Changing a nanobody against the NrdH-redoxin of Devosia, step by step

The target was NrdH-redoxin from the bacterium Devosia, a small protein of a family that passes electrons to ribonucleotide reductase. The binder was a nanobody, a single antibody domain that grips mainly through three loops: CDR1, CDR2 and CDR3. Structures and effects alike were computed, by scoring modelled interfaces, and nothing was measured in the laboratory. Residues are numbered sequentially along each chain shown, not by an antibody scheme.

Target sequence: MQTSSSTTIEIYTTPTCPDCRQLKAWFDQLGIPFEEHDLARPGVAEQAKARTGVRVAPITVVGTKVYYGTHDTQRARLRQDWPGLFGSGR

Starting nanobody: QVQLVESGGGLVQAGGSLRLSCAASERIDSFDFMGWFRQAPGKEREFVAAIIWDVGLTDYADSVKGRFTISRDNNKNTISLQMNSLKPEDTAVYYCAAETGLYSLSGAGDIRHWGQGTQVTVSS

Modelled complex:
Amino acid sequence: MQTSSSTTIEIYTTPTCPDCRQLKAWFDQLGIPFEEHDLARPGVAEQAKARTGVRVAPITVVGTKVYYGTHDTQRARLRQDWPGLFGSGR
Amino acid sequence: QVQLVESGGGLVQAGGSLRLSCAASERIDSFDFMGWFRQAPGKEREFVAAIIWDVGLTDYADSVKGRFTISRDNNKNTISLQMNSLKPEDTAVYYCAAETGLYSLSGAGDIRHWGQGTQVTVSS
Repeated sequence: MQTSSSTTIEIYTTPTCPDCRQLKAWFDQLGIPFEEHDLARPGVAEQAKARTGVRVAPITVVGTKVYYGTHDTQRARLRQDWPGLFGSGR
Repeated sequence: QVQLVESGGGLVQAGGSLRLSCAASERIDSFDFMGWFRQAPGKEREFVAAIIWDVGLTDYADSVKGRFTISRDNNKNTISLQMNSLKPEDTAVYYCAAETGLYSLSGAGDIRHWGQGTQVTVSS
């Protein structure tokens, strides 16, 4: 798998995660491509914990930075850290 | 089997405060997630607040941010929810939840360990 972006965006989710659905919808609304990792698949939760320190969805990884918490908390931090990518407003 | 027991519910006037507690049968820092959900009649169980131990994160549903505070007391092996500036729309059964397996922060469907619930009623 390849990306042409210099910044990769990944999200760890579960099938029933409301915040995950809202984050993905937000990425889609902004036209931002991302890779999704399903924590329900074997080994993924362990990989997420080893990589990020947590296995509580949603977990967003942008480059080397990791974001946790509700979709609102993550959106606020993502906009603050990456305004060129996520925008600073509407 | 994990046992969770809520206490502290009751009837309170709008603008008032309540403090809920949840006692766990296992060490509270052995879970990846502990938190509070609530369910009003005719509605789905919704996320209120959580602690993610490994990163020290506490987080809240938007509807309660600034009014509710989740905390822990390792000596009593409990978590608590301080609820201030209560509104009639906060009326619900409040459930303590904990999880160590496959789970999401606000996903009630992923959670296997629940308390029996404590009723909070906020009168106008």

In the starting model, CDR1 and CDR2 faced a charged and polar part of the target. Binder D32 formed salt bridges with target K49 and R55, and binder D54 formed another with K49. Binder D59 hydrogen-bonded to target T70 and T73. Around these, binder I52 packed against target V56, V55 against V54 and Y68, and L57 against Y68. CDR3 covered the rest: L102 lay on target T14, L39 and A40, Y103 on V56, S104 on C17 and A57, and L105 on V56, G69 and T70. L105 also paired backbone to backbone with target A57. Binder S106 hydrogen-bonded to target D19, and D110 to T14 and T16. This was the first reference. Each step mutated three binder residues at once, so an outcome belongs to the set unless another step separates its members.

Step 1. The mutations were D32→Q in CDR1 with S104→Y and L105→V in CDR3. Together they were predicted to be strongly damaging, and the reference stayed as it was. The model no longer settled on a dependable placement, so new contacts cannot be read. In the reference, D32 held target K49 and R55, S104 sat on C17 and A57, and L105 covered V56, G69 and T70. One likely factor is that Q32 is neutral and cannot form the salt bridges.

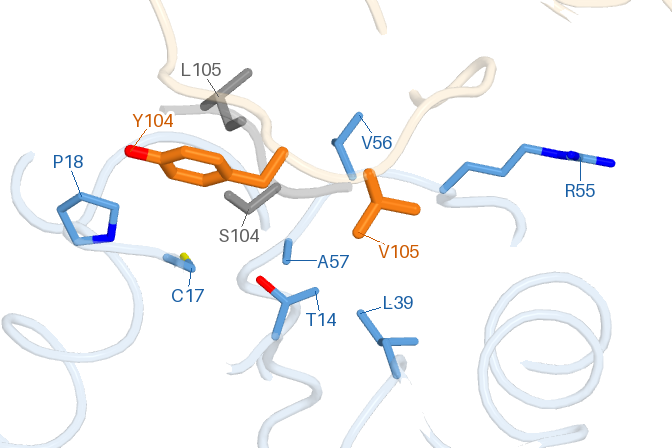
S104→Y and L105→V in CDR3, old side chains gray and new ones orange, beside target residues (blue) including C17, V56 and A57. Each close-up shows one of several predicted models, with close polar atoms joined by dashes; the text counts only contacts that most of the models share.

Step 2. I52→S in CDR2 was combined with Y103→F and G109→L in CDR3. The trio scored far below the reference, which was kept. Again no reliable placement emerged. I52 and Y103 had both packed on target V56, while G109 had no steady contact with the target. S52 is small and polar, which probably suits the oily V56 poorly, though the other two mutations may have contributed.

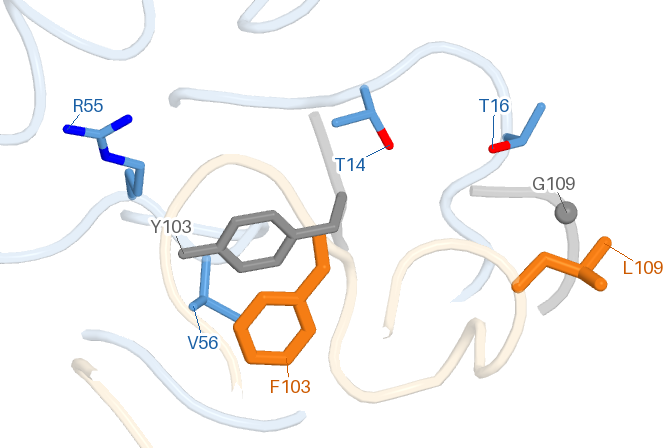
Y103→F and G109→L in CDR3, near target T14, T16, R55 and V56.

Step 3. L57→F in CDR2 was joined by L102→Y and Y103→F in CDR3. This set was computed to be favorable, a plain improvement, so F57, Y102 and F103 were carried into the new reference. F57 kept target Y68 and added G69. Y102 kept T14, L39 and A40 and added A45. F103 gave up its packing on V56, but its backbone now paired with R55 and A57, and the unchanged S104 gained contact with T14. The larger aromatic rings at 57 and 102 may have helped by covering more surface, but the step does not show which mutation mattered most.

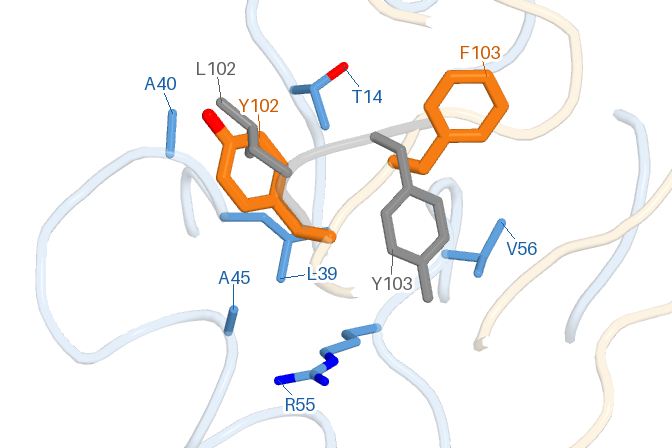
L102→Y and Y103→F in CDR3, near target T14, L39, A40, A45, R55 and V56.

Step 4. From that reference, V55→W and F57→Y in CDR2 were tried with Y102→K in CDR3. The variant was predicted to bind much more weakly, and none of the three was kept. Its placement was unreliable. Before the change, V55 touched target V54 and Y68, F57 touched Y68 and G69, and Y102 lay over T14, L39, A40 and A45. K102 would bring a positive charge to a largely nonpolar patch, a plausible reason for part of the loss.

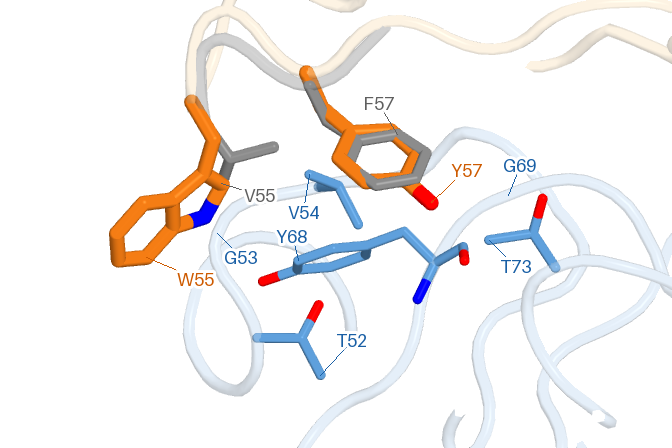
V55→W and F57→Y in CDR2, with the variant laid onto the earlier design's pose, near target V54, Y68 and G69.

Step 5. Three CDR2 mutations came together: D54→K, V55→Y and F57→V. They were computed to be highly unfavorable, and the reference stood. No trustworthy placement was found. D54 had formed a salt bridge with target K49, while V55 and F57 had packed around Y68. K54 would face K49 with the same positive charge, so repulsion is a reasonable inference, though the two neighboring mutations cannot be cleared.

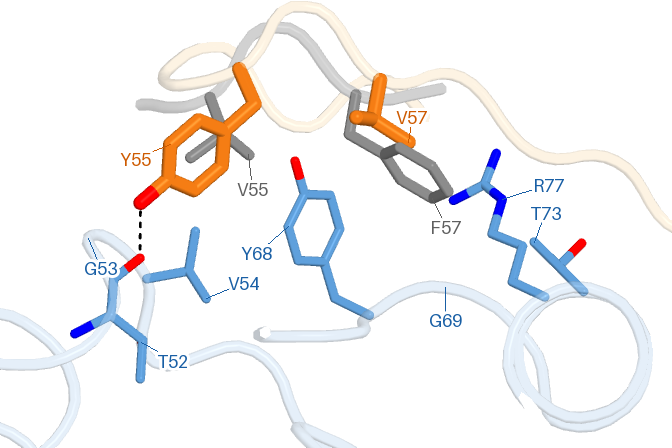
V55→Y and F57→V in CDR2, near target V54, Y68, G69 and T73.

Step 6. All three mutations fell in CDR3: Y102→P, F103→V and S106→T. The variant scored far above the reference and replaced it, carrying P102, V103 and T106 forward alongside F57. P102 touched less than Y102 had, keeping target L39 and A45 but losing T14 and A40. V103 kept the backbone pairing with R55 and A57 and packed on V56 as well. T106 kept the hydrogen bond to D19 and added packing against it, while S104 lost its contact with T14. Proline's rigidity may have helped hold the loop in shape, but the contacts do not divide the credit among the three.

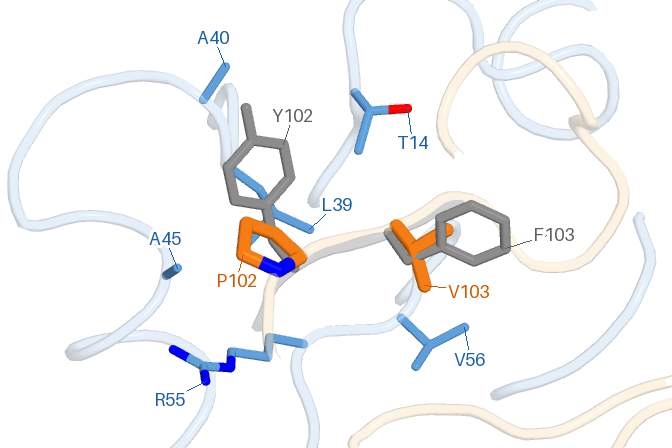
Y102→P and F103→V in CDR3, near target T14, L39, A40, A45, R55 and V56.

Step 7. The next set was P102→F, L105→H and T106→L, again all in CDR3. It was predicted to be severely damaging, so the reference was unchanged. F102 lost target L39 and A45 and only grazed R55. H105 moved to T16, C17 and A57, while L106 took up the contacts with V56, G69 and T70 that L105 had made. V103 lost its backbone bond to R55. The hydrogen bond to D19 was gone too, as expected, since leucine's side chain cannot form one.

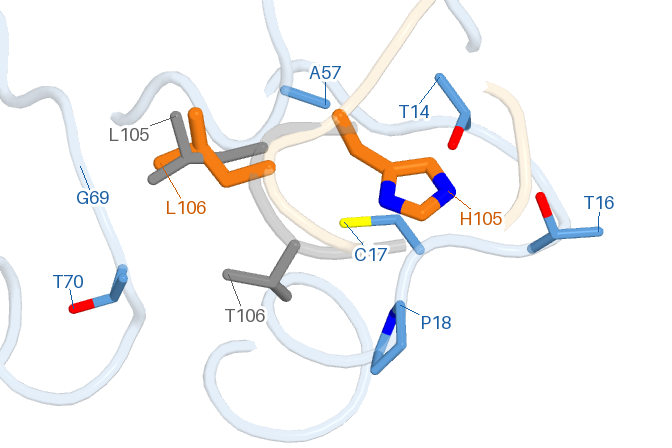
L105→H and T106→L in CDR3, near target T14, T16, C17, A57, G69 and T70.

Step 8. D32→S in CDR1 was paired with T106→N and G109→N in CDR3. The result scored far below the reference, and nothing was carried forward. The model gave no dependable placement. D32 had bridged target K49 and R55, T106 had bonded to and packed on D19, and G109 had made no steady contact. S32 is uncharged, so the loss of both salt bridges is a likely part of the explanation.

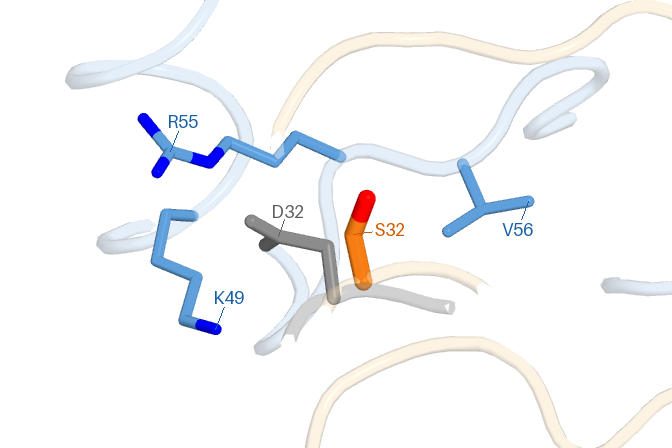
D32→S in CDR1, with the variant laid onto the earlier design's pose, near target K49, R55 and V56.

Step 9. In CDR3, S104→N, G109→E and D110→A were made together. The set was predicted to be tolerated, level with the reference, which was retained. N104 stayed on target C17, regained A57 and formed a hydrogen bond to T14. E109 made only a slight touch on T16. A110 lost the hydrogen bonds that D110 had made to T14 and T16. The polar N104 may have offset part of that loss through its own bond to T14.

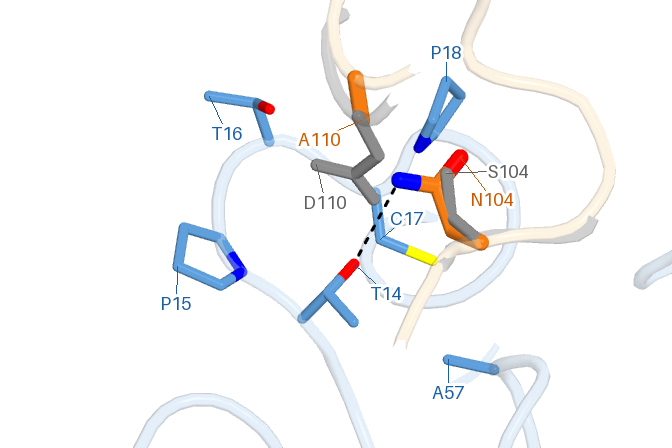
S104→N and D110→A in CDR3, near target T14, T16, C17 and A57.

Step 10. T100→S, L105→Y and T106→D, all in CDR3, made up this variant. It was computed to be very unfavorable, and the reference remained. The placement could not be trusted. T100 had no steady contact in the reference, whereas L105 covered target V56, G69 and T70, and T106 met D19. D106 would set a negative charge beside the negative D19, which probably counts against it.

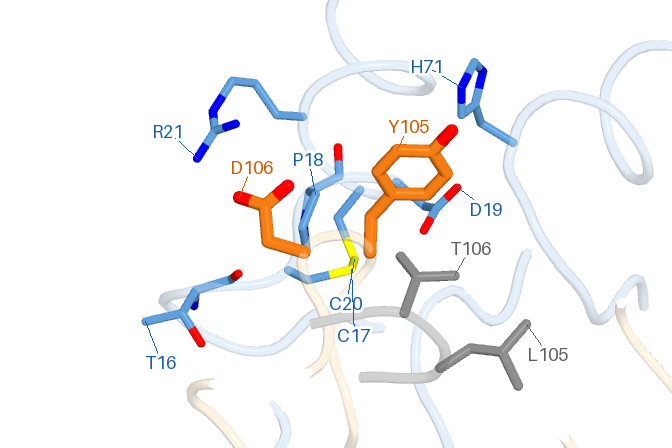
L105→Y and T106→D in CDR3, with the variant laid onto the earlier design's pose, near target residues including C17, P18 and D19.

Step 11. F57→L in CDR2 was tried with V103→Y and L105→H in CDR3. Much weaker binding was predicted, and all three were dropped. With no reliable placement, only the earlier contacts can guide us: F57 on target Y68 and G69, V103 on V56, and L105 on V56, G69 and T70. H105 is more polar than leucine and may suit the oily V56 less well.

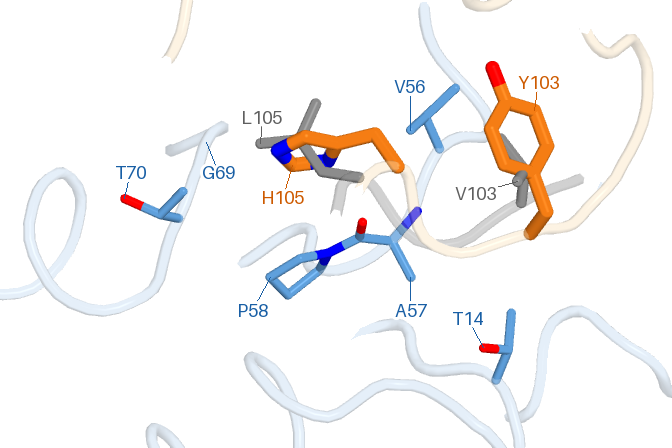
V103→Y and L105→H in CDR3, near target T14, V56, A57, G69 and T70.

Step 12. The mutations were D32→Y in CDR1 and G101→Y and L105→N in CDR3. Their combined effect was predicted to be heavily damaging, and the reference held. No dependable placement resulted. D32 had carried the salt bridges to target K49 and R55, G101 had only grazed R55, and L105 had packed on V56, G69 and T70. N105 puts a polar amide where an oily side chain had been, a probable handicap, though Y32 also removes a useful charge.

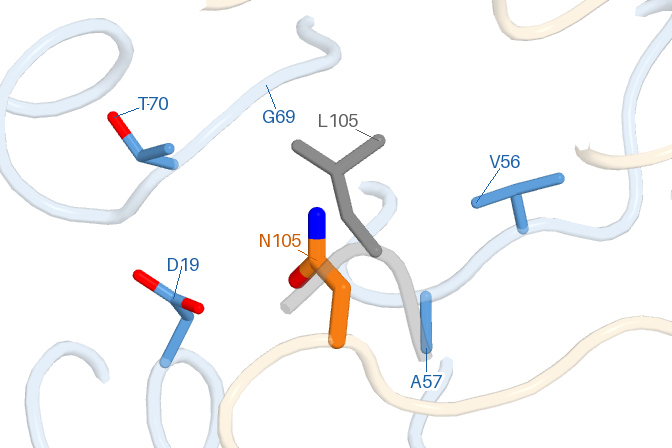
L105→N in CDR3, with the variant laid onto the earlier design's pose, near target V56, A57, G69 and T70.

Step 13. I52→V in CDR2 came with G101→A and S104→D in CDR3. This variant scored far below the reference, which was kept. Yet most contacts survived: V52 still packed on target V54 and V56, and D104 still sat on C17. A101 lost the faint touch on R55, and V103 lost its backbone bond to the same residue. These small changes do not account for so large a drop.

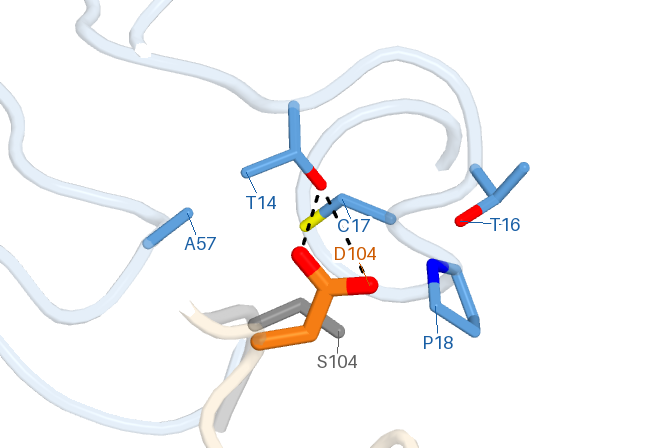
S104→D in CDR3, near target T14, T16, C17, P18 and A57.

Step 14. V55→P and F57→L in CDR2 were combined with P102→L in CDR3. The set was computed to be strongly unfavorable, and none of it was adopted. P55 kept target Y68 but lost V54, and L57 kept Y68 but lost G69. L102 gained T14 and A40 while losing A45, and V103 lost its backbone bond to R55. Leucine is smaller than phenylalanine, which may explain the reduced cover at 57, but not necessarily the whole outcome.

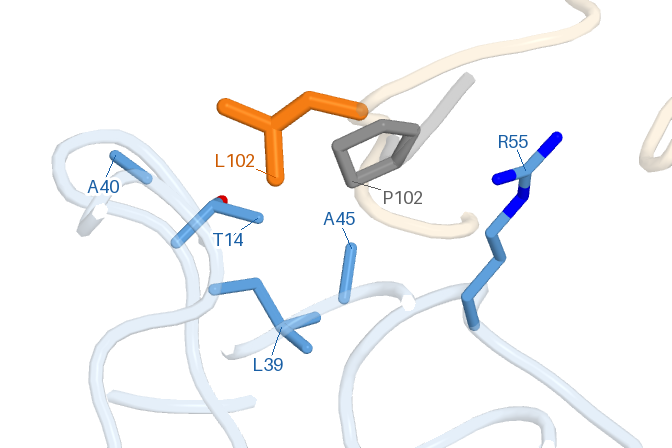
P102→L in CDR3, near target T14, L39, A40, A45 and R55.

Step 15. V55→I in CDR2 was tested with V103→A and G109→T in CDR3. The score was essentially unchanged, so the reference was kept. I55 packed on target V54 and Y68 just as V55 had. A103 lost the packing on V56 but kept both backbone bonds, to R55 and A57. T109 only brushed T16. Alanine's small side chain would explain the lost packing, which seems to have mattered little here.

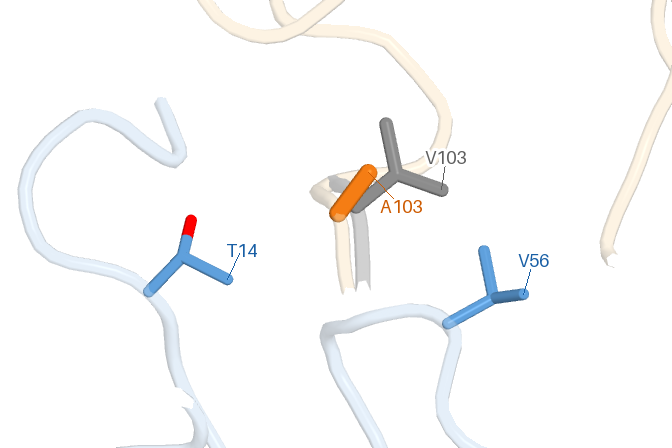
V103→A in CDR3, near target T14 and V56.

Step 16. F33→W in CDR1 was joined by G101→E and L105→V in CDR3. It was predicted to bind far more weakly, and the reference was left in place. W33 still packed on target V56, and E101 still only grazed R55. V105 kept the backbone pairing with A57 and the packing on G69 and T70, but lost V56. Valine is shorter than leucine, a plausible cause of that lost contact, though the contacts do not fully explain the size of the fall.

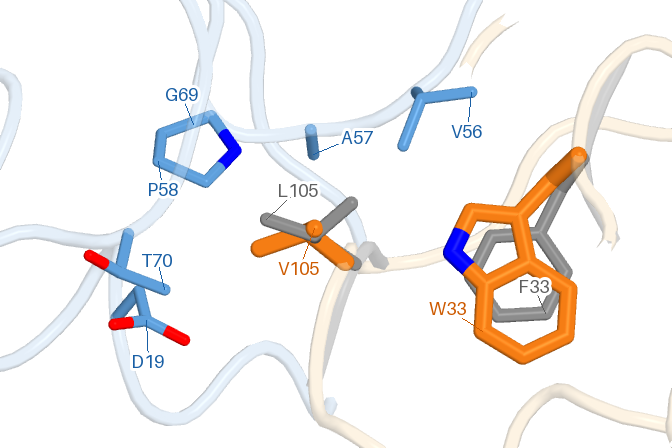
F33→W in CDR1 and L105→V in CDR3, near target V56, A57, G69 and T70.

The best design overall was the variant from step 6, which differs from the start by L57→F, L102→P, Y103→V and S106→T. It scored far above the starting nanobody.

Final nanobody: QVQLVESGGGLVQAGGSLRLSCAASERIDSFDFMGWFRQAPGKEREFVAAIIWDVGFTDYADSVKGRFTISRDNNKNTISLQMNSLKPEDTAVYYCAAETGPVSLTGAGDIRHWGQGTQVTVSS

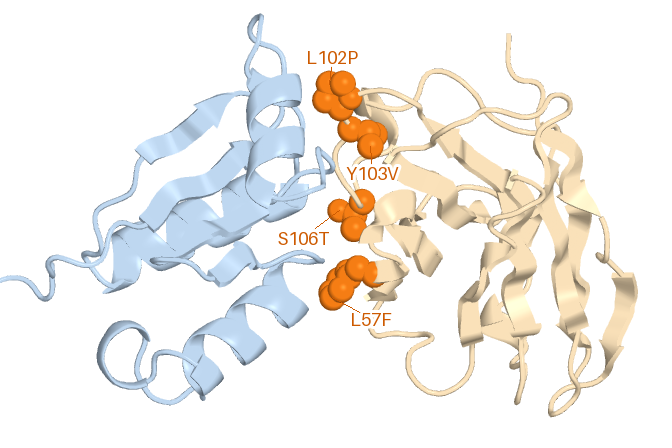
The whole final complex, with the target pale blue, the binder pale orange, and the side chains that differ from the start shown as orange spheres.

What this target wants, as far as the predictions go, is a binder that matches a mixed surface. Near target K49 and R55 they favor negative side chains: D32 and D54 supply them, and every set that replaced either one fell sharply, though always in company. Beside target V54, V56 and Y68 they favor nonpolar side chains. I52 and F33 were kept, isoleucine was tolerated in place of V55, and F57 belonged to both improved designs, while every set that altered F57 did badly.

In CDR3, L105 looks like a central anchor, touching target V56, G69 and T70. Five sets changed it, to V, H, Y or N, and all scored far lower, although none tested it alone. Position 102 lies by target L39 and A45. Proline was best there in the company of V103 and T106, and sets with K, F or L fared badly. At 103 the backbone pairing with target R55 and A57 seems to matter more than the side chain, since alanine was tolerated. T106 suits target D19 by combining a hydrogen bond with packing, and sets with L, N or D there did poorly.

Some positions appear more forgiving. N104 and A110 were tolerated together, as were E or T at 109 in their own sets. D59 bonds to target T70 and T73 but was never mutated, so its importance is untested. The same holds for D62, whose negative charge sits near target D72 and might be worth replacing.

The predictions therefore favor keeping the negative charges opposite K49 and R55, keeping L105, and refining its CDR3 neighbors. They advise against a positive charge facing K49, a negative one facing D19, and polar replacements where side chains pack on V56.